# Mutating a minibinder against a Tir chaperone family protein

The target was a Tir chaperone family protein from Verrucomicrobiota: MSISILKGLLSAFGKQIGLGNLEPDSDGYCCLAVDEKLIVHVKYDADKESLIFLSKIGEMPAGYLNVYKKLLVVNGNSEETYNGVFAKAVDSNEITFAVQNPIDKLDYPRFEDTLKNFINTVEKWMQQLPELGRDFGDEDMDESSNESDLGDVGEMPFMRV

The starting design was a 94-residue minibinder: SLSEEEKKEKVSKAKKIAAEEIKKYGIDNEEFSESVIKATEEKVKDYLEKGLDKSQLRIQLGDAVFDLSIKYGVPANKVAFPQSLAQKISKELN

In silico complex, binder last:
Amino acid sequence: MSISILKGLLSAFGKQIGLGNLEPDSDGYCCLAVDEKLIVHVKYDADKESLIFLSKIGEMPAGYLNVYKKLLVVNGNSEETYNGVFAKAVDSNEITFAVQNPIDKLDYPRFEDTLKNFINTVEKWMQQLPELGRDFGDEDMDESSNESDLGDVGEMPFMRV
Amino acid sequence: SLSEEEKKEKVSKAKKIAAEEIKKYGIDNEEFSESVIKATEEKVKDYLEKGLDKSQLRIQLGDAVFDLSIKYGVPANKVAFPQSLAQKISKELN
Repeated sequence: MSISILKGLLSAFGKQIGLGNLEPDSDGYCCLAVDEKLIVHVKYDADKESLIFLSKIGEMPAGYLNVYKKLLVVNGNSEETYNGVFAKAVDSNEITFAVQNPIDKLDYPRFEDTLKNFINTVEKWMQQLPELGRDFGDEDMDESSNESDLGDVGEMPFMRV
Repeated sequence: SLSEEEKKEKVSKAKKIAAEEIKKYGIDNEEFSESVIKATEEKVKDYLEKGLDKSQLRIQLGDAVFDLSIKYGVPANKVAFPQSLAQKISKELN
């Protein structure tokens, strides 16, 4: 059963990061915080047999038309997003970012790398989002300030939330 | 669609669940507790009025409760209280 793959991945991850036996709940859902401010929603989509990482990157800033333009352009460039998608949350001013991966393609090293890339991307865009509203042209996002990598997720300050 | 009476009943039930969950986790900060119950009321009202699915309610409520635990310095996030409450509310509204 594909949920048992997620259970194995989360159990291994919890041991790696010092949170013990980390398990999905009865809905195939697990929620983690990094650095007490970045929330990663980890959920299993049974219909697509896929693991989803999802985070809020912020609220829509002033200059929302420029933000929409920029995010649409970035959504079209899978290299910049590691195949993730920005969206406006339903009936709110929240901007979200999500990555979906078939569960049968994930062993633990790929799960760990995918999560690391996801977190780094979310942190970058959390910082960049307010700046997008001030831009009046087609400017590429500056990647330099958010690319401080720990080489291993075990270096990240995760907590269960 | 639900009647106004049915929506009020579901909101009242959700607030009761939040109060019970706060007690279950041994949370004794009154300002945090009041804020969690208020956030629960607001998110459940939005869910019922706007037709959000249960996944969106769960995410938005969990995020809101997490933010409150940081704001009030309550270590509820370290025992997975935000996630537990959000899951319970999402499931009980059926």

The site lay on target strands bearing Y29, C31, A33, I39, H41, K43 and K56, bordered by acidic loop residues D25, D27, E36 and D91. The binder met it mainly through helices 3 and 4. All structures and binding outcomes here were predicted computationally, and none was measured. Each round mutated the best design so far, called the parent.

## Round 1: K78R

K78R, in binder helix 4, scored level with the parent. Lysine had only grazed target E36, whereas arginine formed a salt bridge with it. Binder I70 lost its packing against that glutamate, possibly cancelling the gain, and the parent was kept.

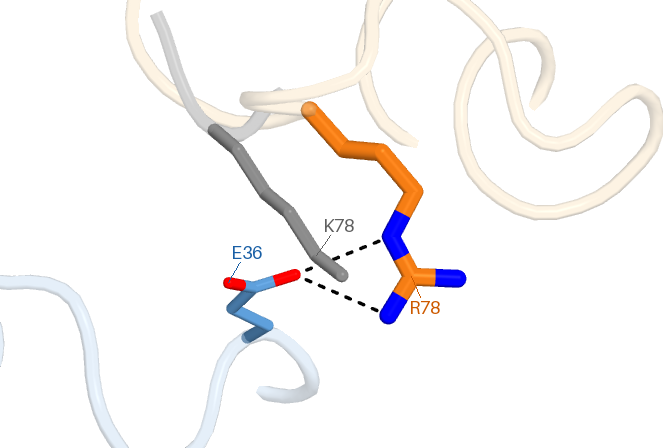
K78R beside target E36, with the old side chain in gray, the new one in orange and target residues in blue. Dashes in these pictures mark polar contacts in a single prediction; the discussion ignores those that don't recur across predictions.

## Round 2: K78Q

K78Q also made no appreciable difference to the prediction and was not adopted. Neutral glutamine had no steady target contact. Elsewhere, binder Q56 reached target V90, while binder Q87 left target D25. Position 78 apparently contributed little in this parent, whether charged or neutral.

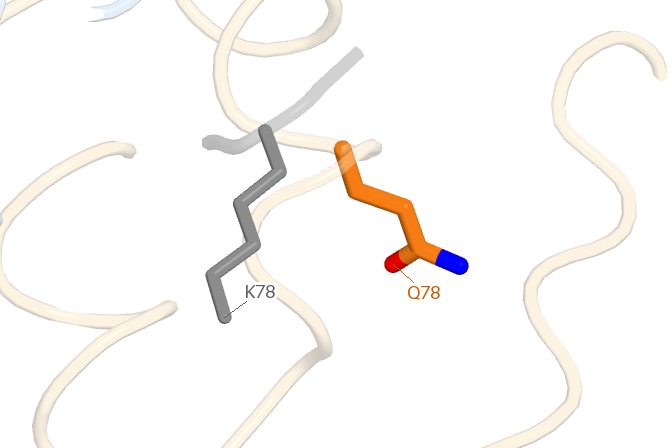
K78Q, with no target residue near enough to be drawn.

## Round 3: R58K

R58K, in helix 3, scored above the parent and replaced it. Like arginine, lysine formed salt bridges with target D25 and D27 and lay against Y29. Its smaller charged group may have fitted this acidic loop more easily, but the unchanged contacts did not explain the gain.

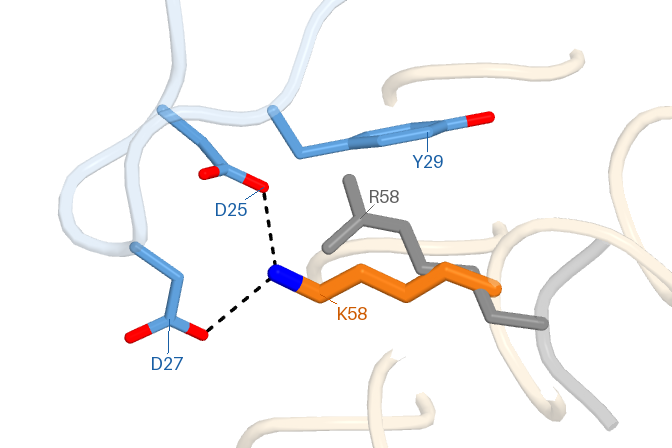
R58K with target D25, D27 and Y29.

## Round 4: I59K

I59K was expected to hurt binding severely and was discarded. In helix 3, isoleucine had rested against target H41, K43 and L54; with lysine, the binder could not be placed reliably. A positive charge in this packing position, close to target K43, was plausibly both repelled and costly to remove from water.

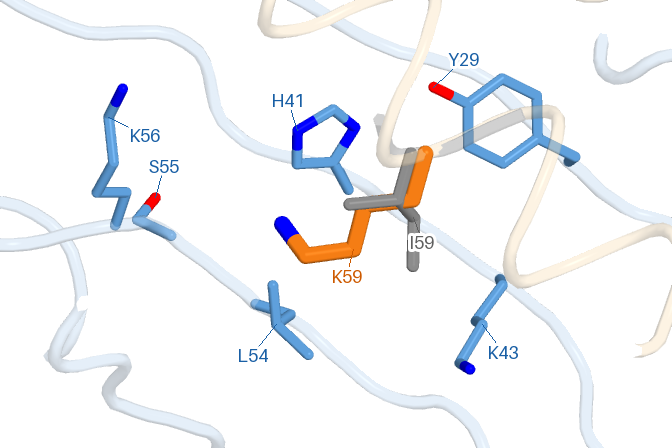
I59K overlaid on the parent's pose, near target H41, K43 and L54.

## Round 5: G62A

G62A was expected to help and was carried forward. Glycine in helix 3 had brushed target I39 and H41, and alanine extended this light contact to Y29 and C31, although binder I59 lost touch with target L54. The methyl group may have filled a small gap, and alanine also generally stabilizes a helix relative to glycine.

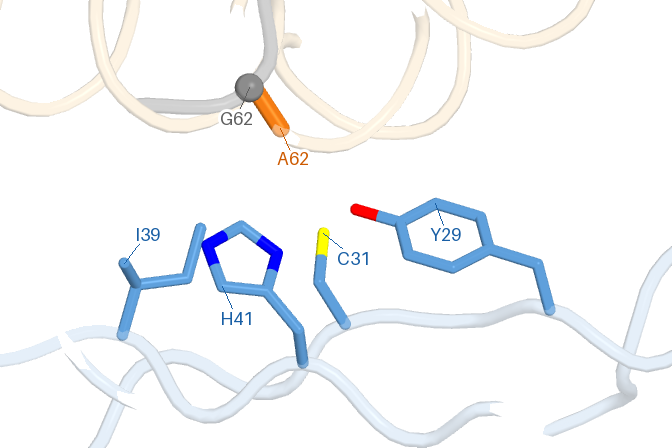
G62A facing target Y29, C31, I39 and H41.

## Round 6: I59S

With I59S the design scored below the parent, so isoleucine stayed. Serine still touched target H41, as isoleucine had, but a small hydroxyl-bearing side chain probably covered the ring less effectively than a branched hydrocarbon.

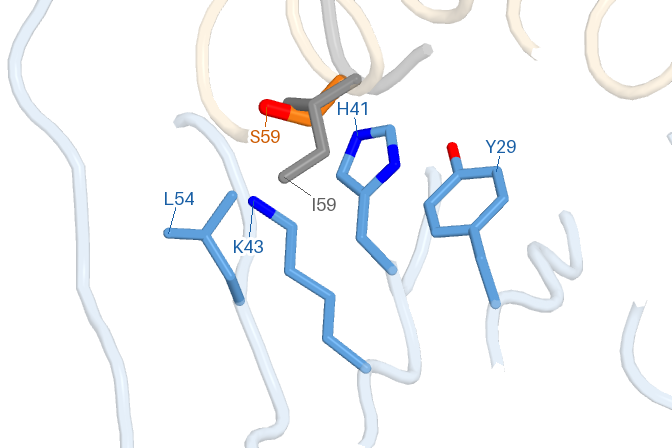
I59S with target Y29, H41, K43 and L54.

## Round 7: Q87K

Q87K, in helix 4, was predicted to hurt and was dropped. Both glutamine and lysine lay against target D25, and the added charge produced no salt bridge. Binder K58 already paired with that aspartate, perhaps leaving little for another cation, though the contacts gave no clear cause.

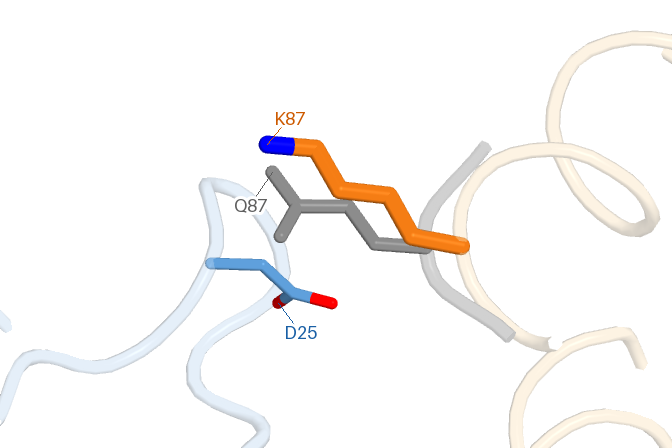
Q87K beside target D25.

## Round 8: V79T and P82I

Together, V79T and P82I scored above the parent and became its successor. Neither original helix 4 residue had held a steady target contact. Threonine now packed against target C31 and A33, and isoleucine against C31. Binder Q83 shifted from target C31 to Y29, and binder Q87 gained a hydrogen bond to target S26, while binder D63 lost packing against target H41. Better coverage of the strand and removal of a helix-straining proline were both plausible benefits, but neither mutation was tested alone.

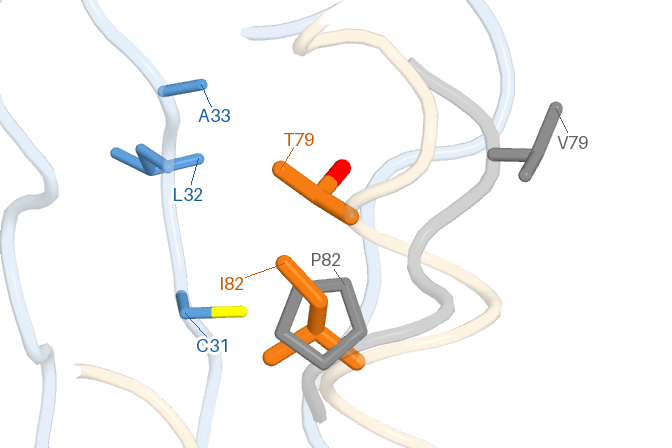
V79T and P82I with target C31, L32 and A33.

## Round 9: I82Y and Q83I

The pair I82Y and Q83I fell far below the parent and was rejected. Tyrosine only skimmed target C31 and A33, where isoleucine had packed against C31. Binder Q83 had hydrogen-bonded to the backbone of target E23, Y29 and C31; its replacement, lacking a polar side chain, merely rested on C31. Binder F66 gained packing, but binder T79 and Q87 lost contacts. Unsatisfied backbone groups or a poorly fitting ring could each have contributed.

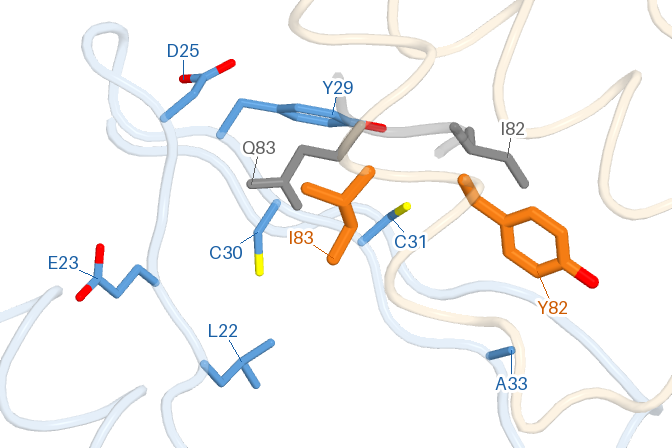
I82Y and Q83I near target E23, Y29, C30, C31 and A33.

## Round 10: K24E and A76N

K24E with A76N was expected to help, and both were retained. Position 24, in helix 1, had no steady target contact before or after, and loop position 76 gave up its packing against target E36. The gains lay elsewhere: binder K78 formed a salt bridge with target E36, binder F66 packed against target A33, and binder T79 hydrogen-bonded to the A33 backbone. Binder T79, Q83 and Q87 meanwhile lost contacts with target C31, Y29 and S26, respectively. This suggested an indirect adjustment of the pose, attributable to neither mutation individually.

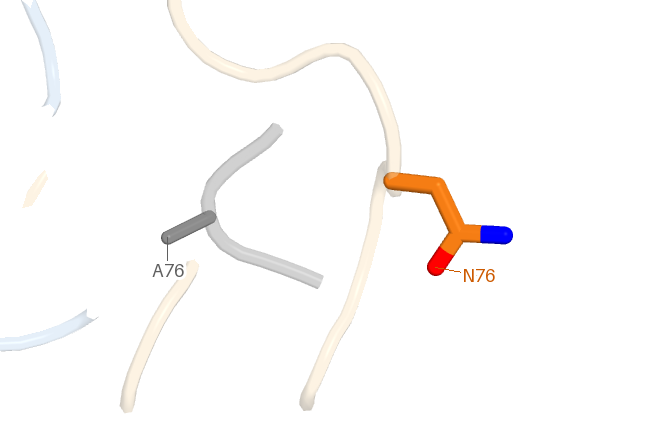
A76N, with no target residue within drawing range.

## Round 11: I59N

I59N scored below the parent and was set aside. Asparagine kept the packing against target H41 and added a hydrogen bond to it, but binder S55 lost its hydrogen bond to target K43. Small gains by binder K78 and Q83 did not compensate. Together with the lysine and serine results, this suggested that position 59 was better served by a nonpolar side chain.

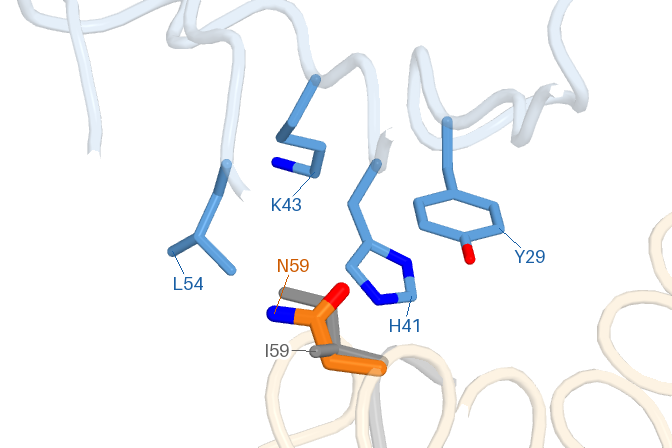
I59N among target Y29, H41, K43 and L54.

## Round 12: K58Y and T79G

Combining K58Y with T79G was predicted to hurt greatly, and the parent stood. Tyrosine stayed against target Y29 but exchanged the salt bridges with D25 and D27 for a hydrogen bond to D27. Glycine lost threonine's hydrogen bond to the target A33 backbone, and binder F66 also left A33. Lost charge pairing and a more flexible helix 4 may both have mattered.

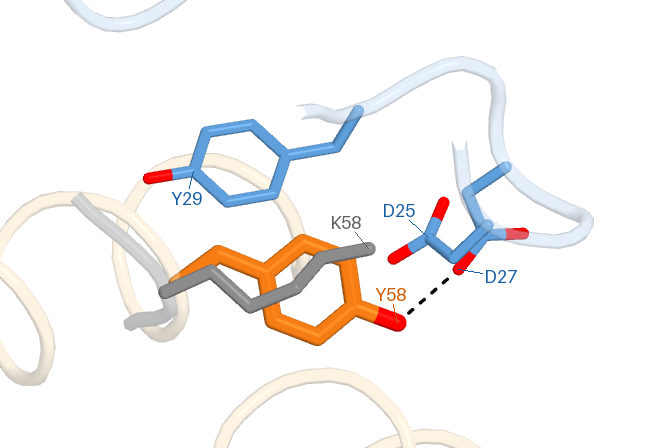
K58Y with target D25, D27 and Y29.

## Round 13: F66L

F66L, in helix 3, scored below the parent and was not kept. Phenylalanine had spanned target A33, K37, L38 and I39, whereas leucine reached only L38 and I39, with binder I70 picking up K37. The broad ring seemed to cover this largely nonpolar patch better.

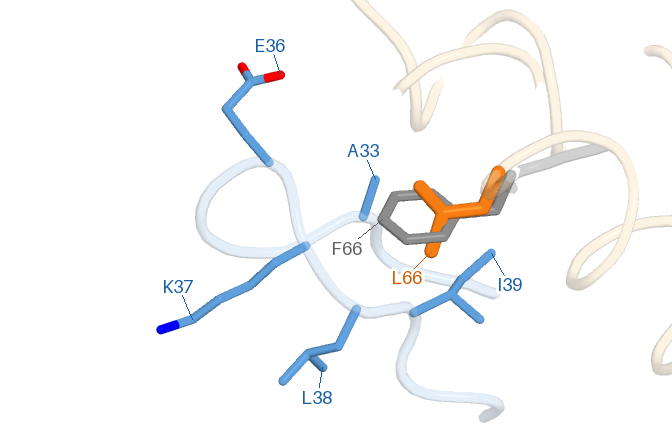
F66L against target A33, E36, K37, L38 and I39.

## Round 14: K58Y and D63N

K58Y paired with D63N was expected to hurt, leaving the parent in place. Tyrosine packed against target Y29, C30 and C31 without lysine's salt bridges, and binder I82 lost contact with target C31. In helix 3, aspartate had sat near the like charge of target E94; asparagine hydrogen-bonded to E94 and preserved the bond to H41. That apparent relief may have been outweighed by the loss at position 58, but D63N was never tested alone.

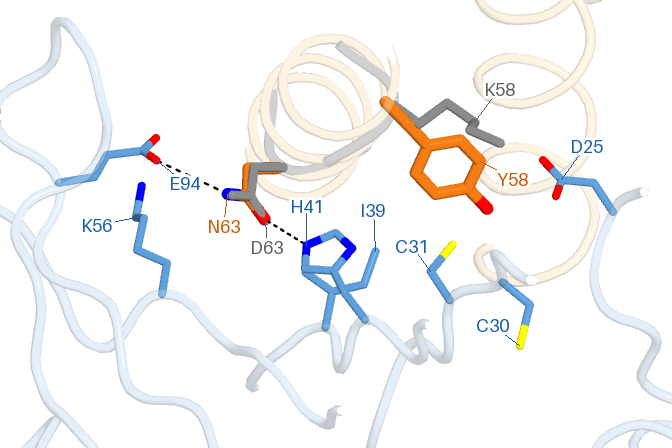
K58Y and D63N near target D25, C30, C31, H41, K56 and E94.

## Round 15: F66I and T79D

F66I and T79D together scored far below the parent and were discarded. Of phenylalanine's target partners, isoleucine retained only I39. Aspartate kept the hydrogen bond to the target A33 backbone and packed against that residue, but binder K78 lost its salt bridge with target E36. Reduced coverage at position 66 echoed F66L, and a negative charge beside a nonpolar strand may have added to the cost.

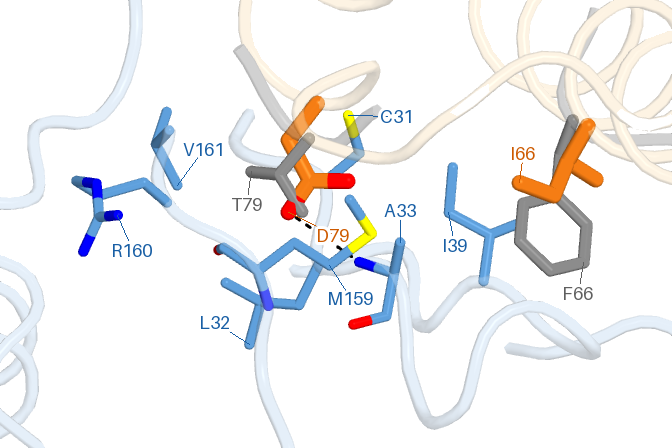
F66I and T79D near target C31, L32, A33 and I39.

## The resulting design

The best design came from round 10 and carried K24E, R58K, G62A, A76N, V79T and P82I. It scored far above the start, with a confidently predicted interface.

Its sequence was: SLSEEEKKEKVSKAKKIAAEEIKEYGIDNEEFSESVIKATEEKVKDYLEKGLDKSQLKIQLADAVFDLSIKYGVPNNKTAFIQSLAQKISKELN

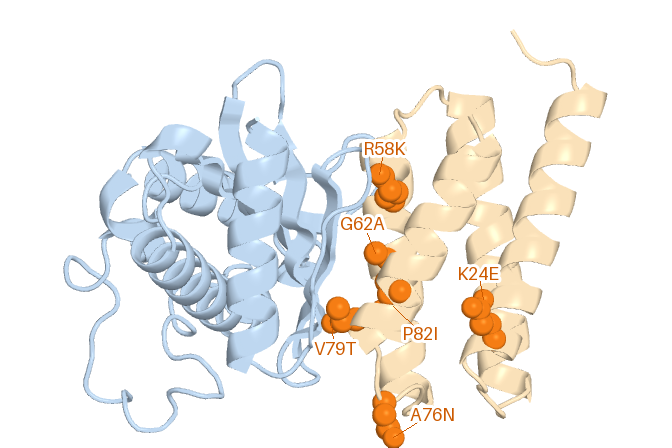
The final complex, with the target in pale blue, the binder in pale orange and the mutated side chains as orange spheres.

## What the target wants from a binder

In binder helix 3, the predictions favored lysine at 58 for target D25 and D27, nonpolar isoleucine at 59 against H41, alanine over glycine at 62, and phenylalanine at 66 across A33, K37, L38 and I39. Binder S55, D63 and D67 supplied polar contacts to target K43, H41 and K56, respectively, while binder K50 and K78 paired with target D91 and E36.

In helix 4, they favored threonine at 79 for the target A33 backbone, isoleucine at 82 against C31 and I39, and glutamine at 83 for the E23 backbone, although this evidence came from paired mutations.

The predictions argued against polar or charged residues at 59, smaller aliphatic residues at 66, lysine at 87 and, less directly, loss of the positive charge at 58. An added hydrogen bond or salt bridge did not by itself ensure better predicted binding.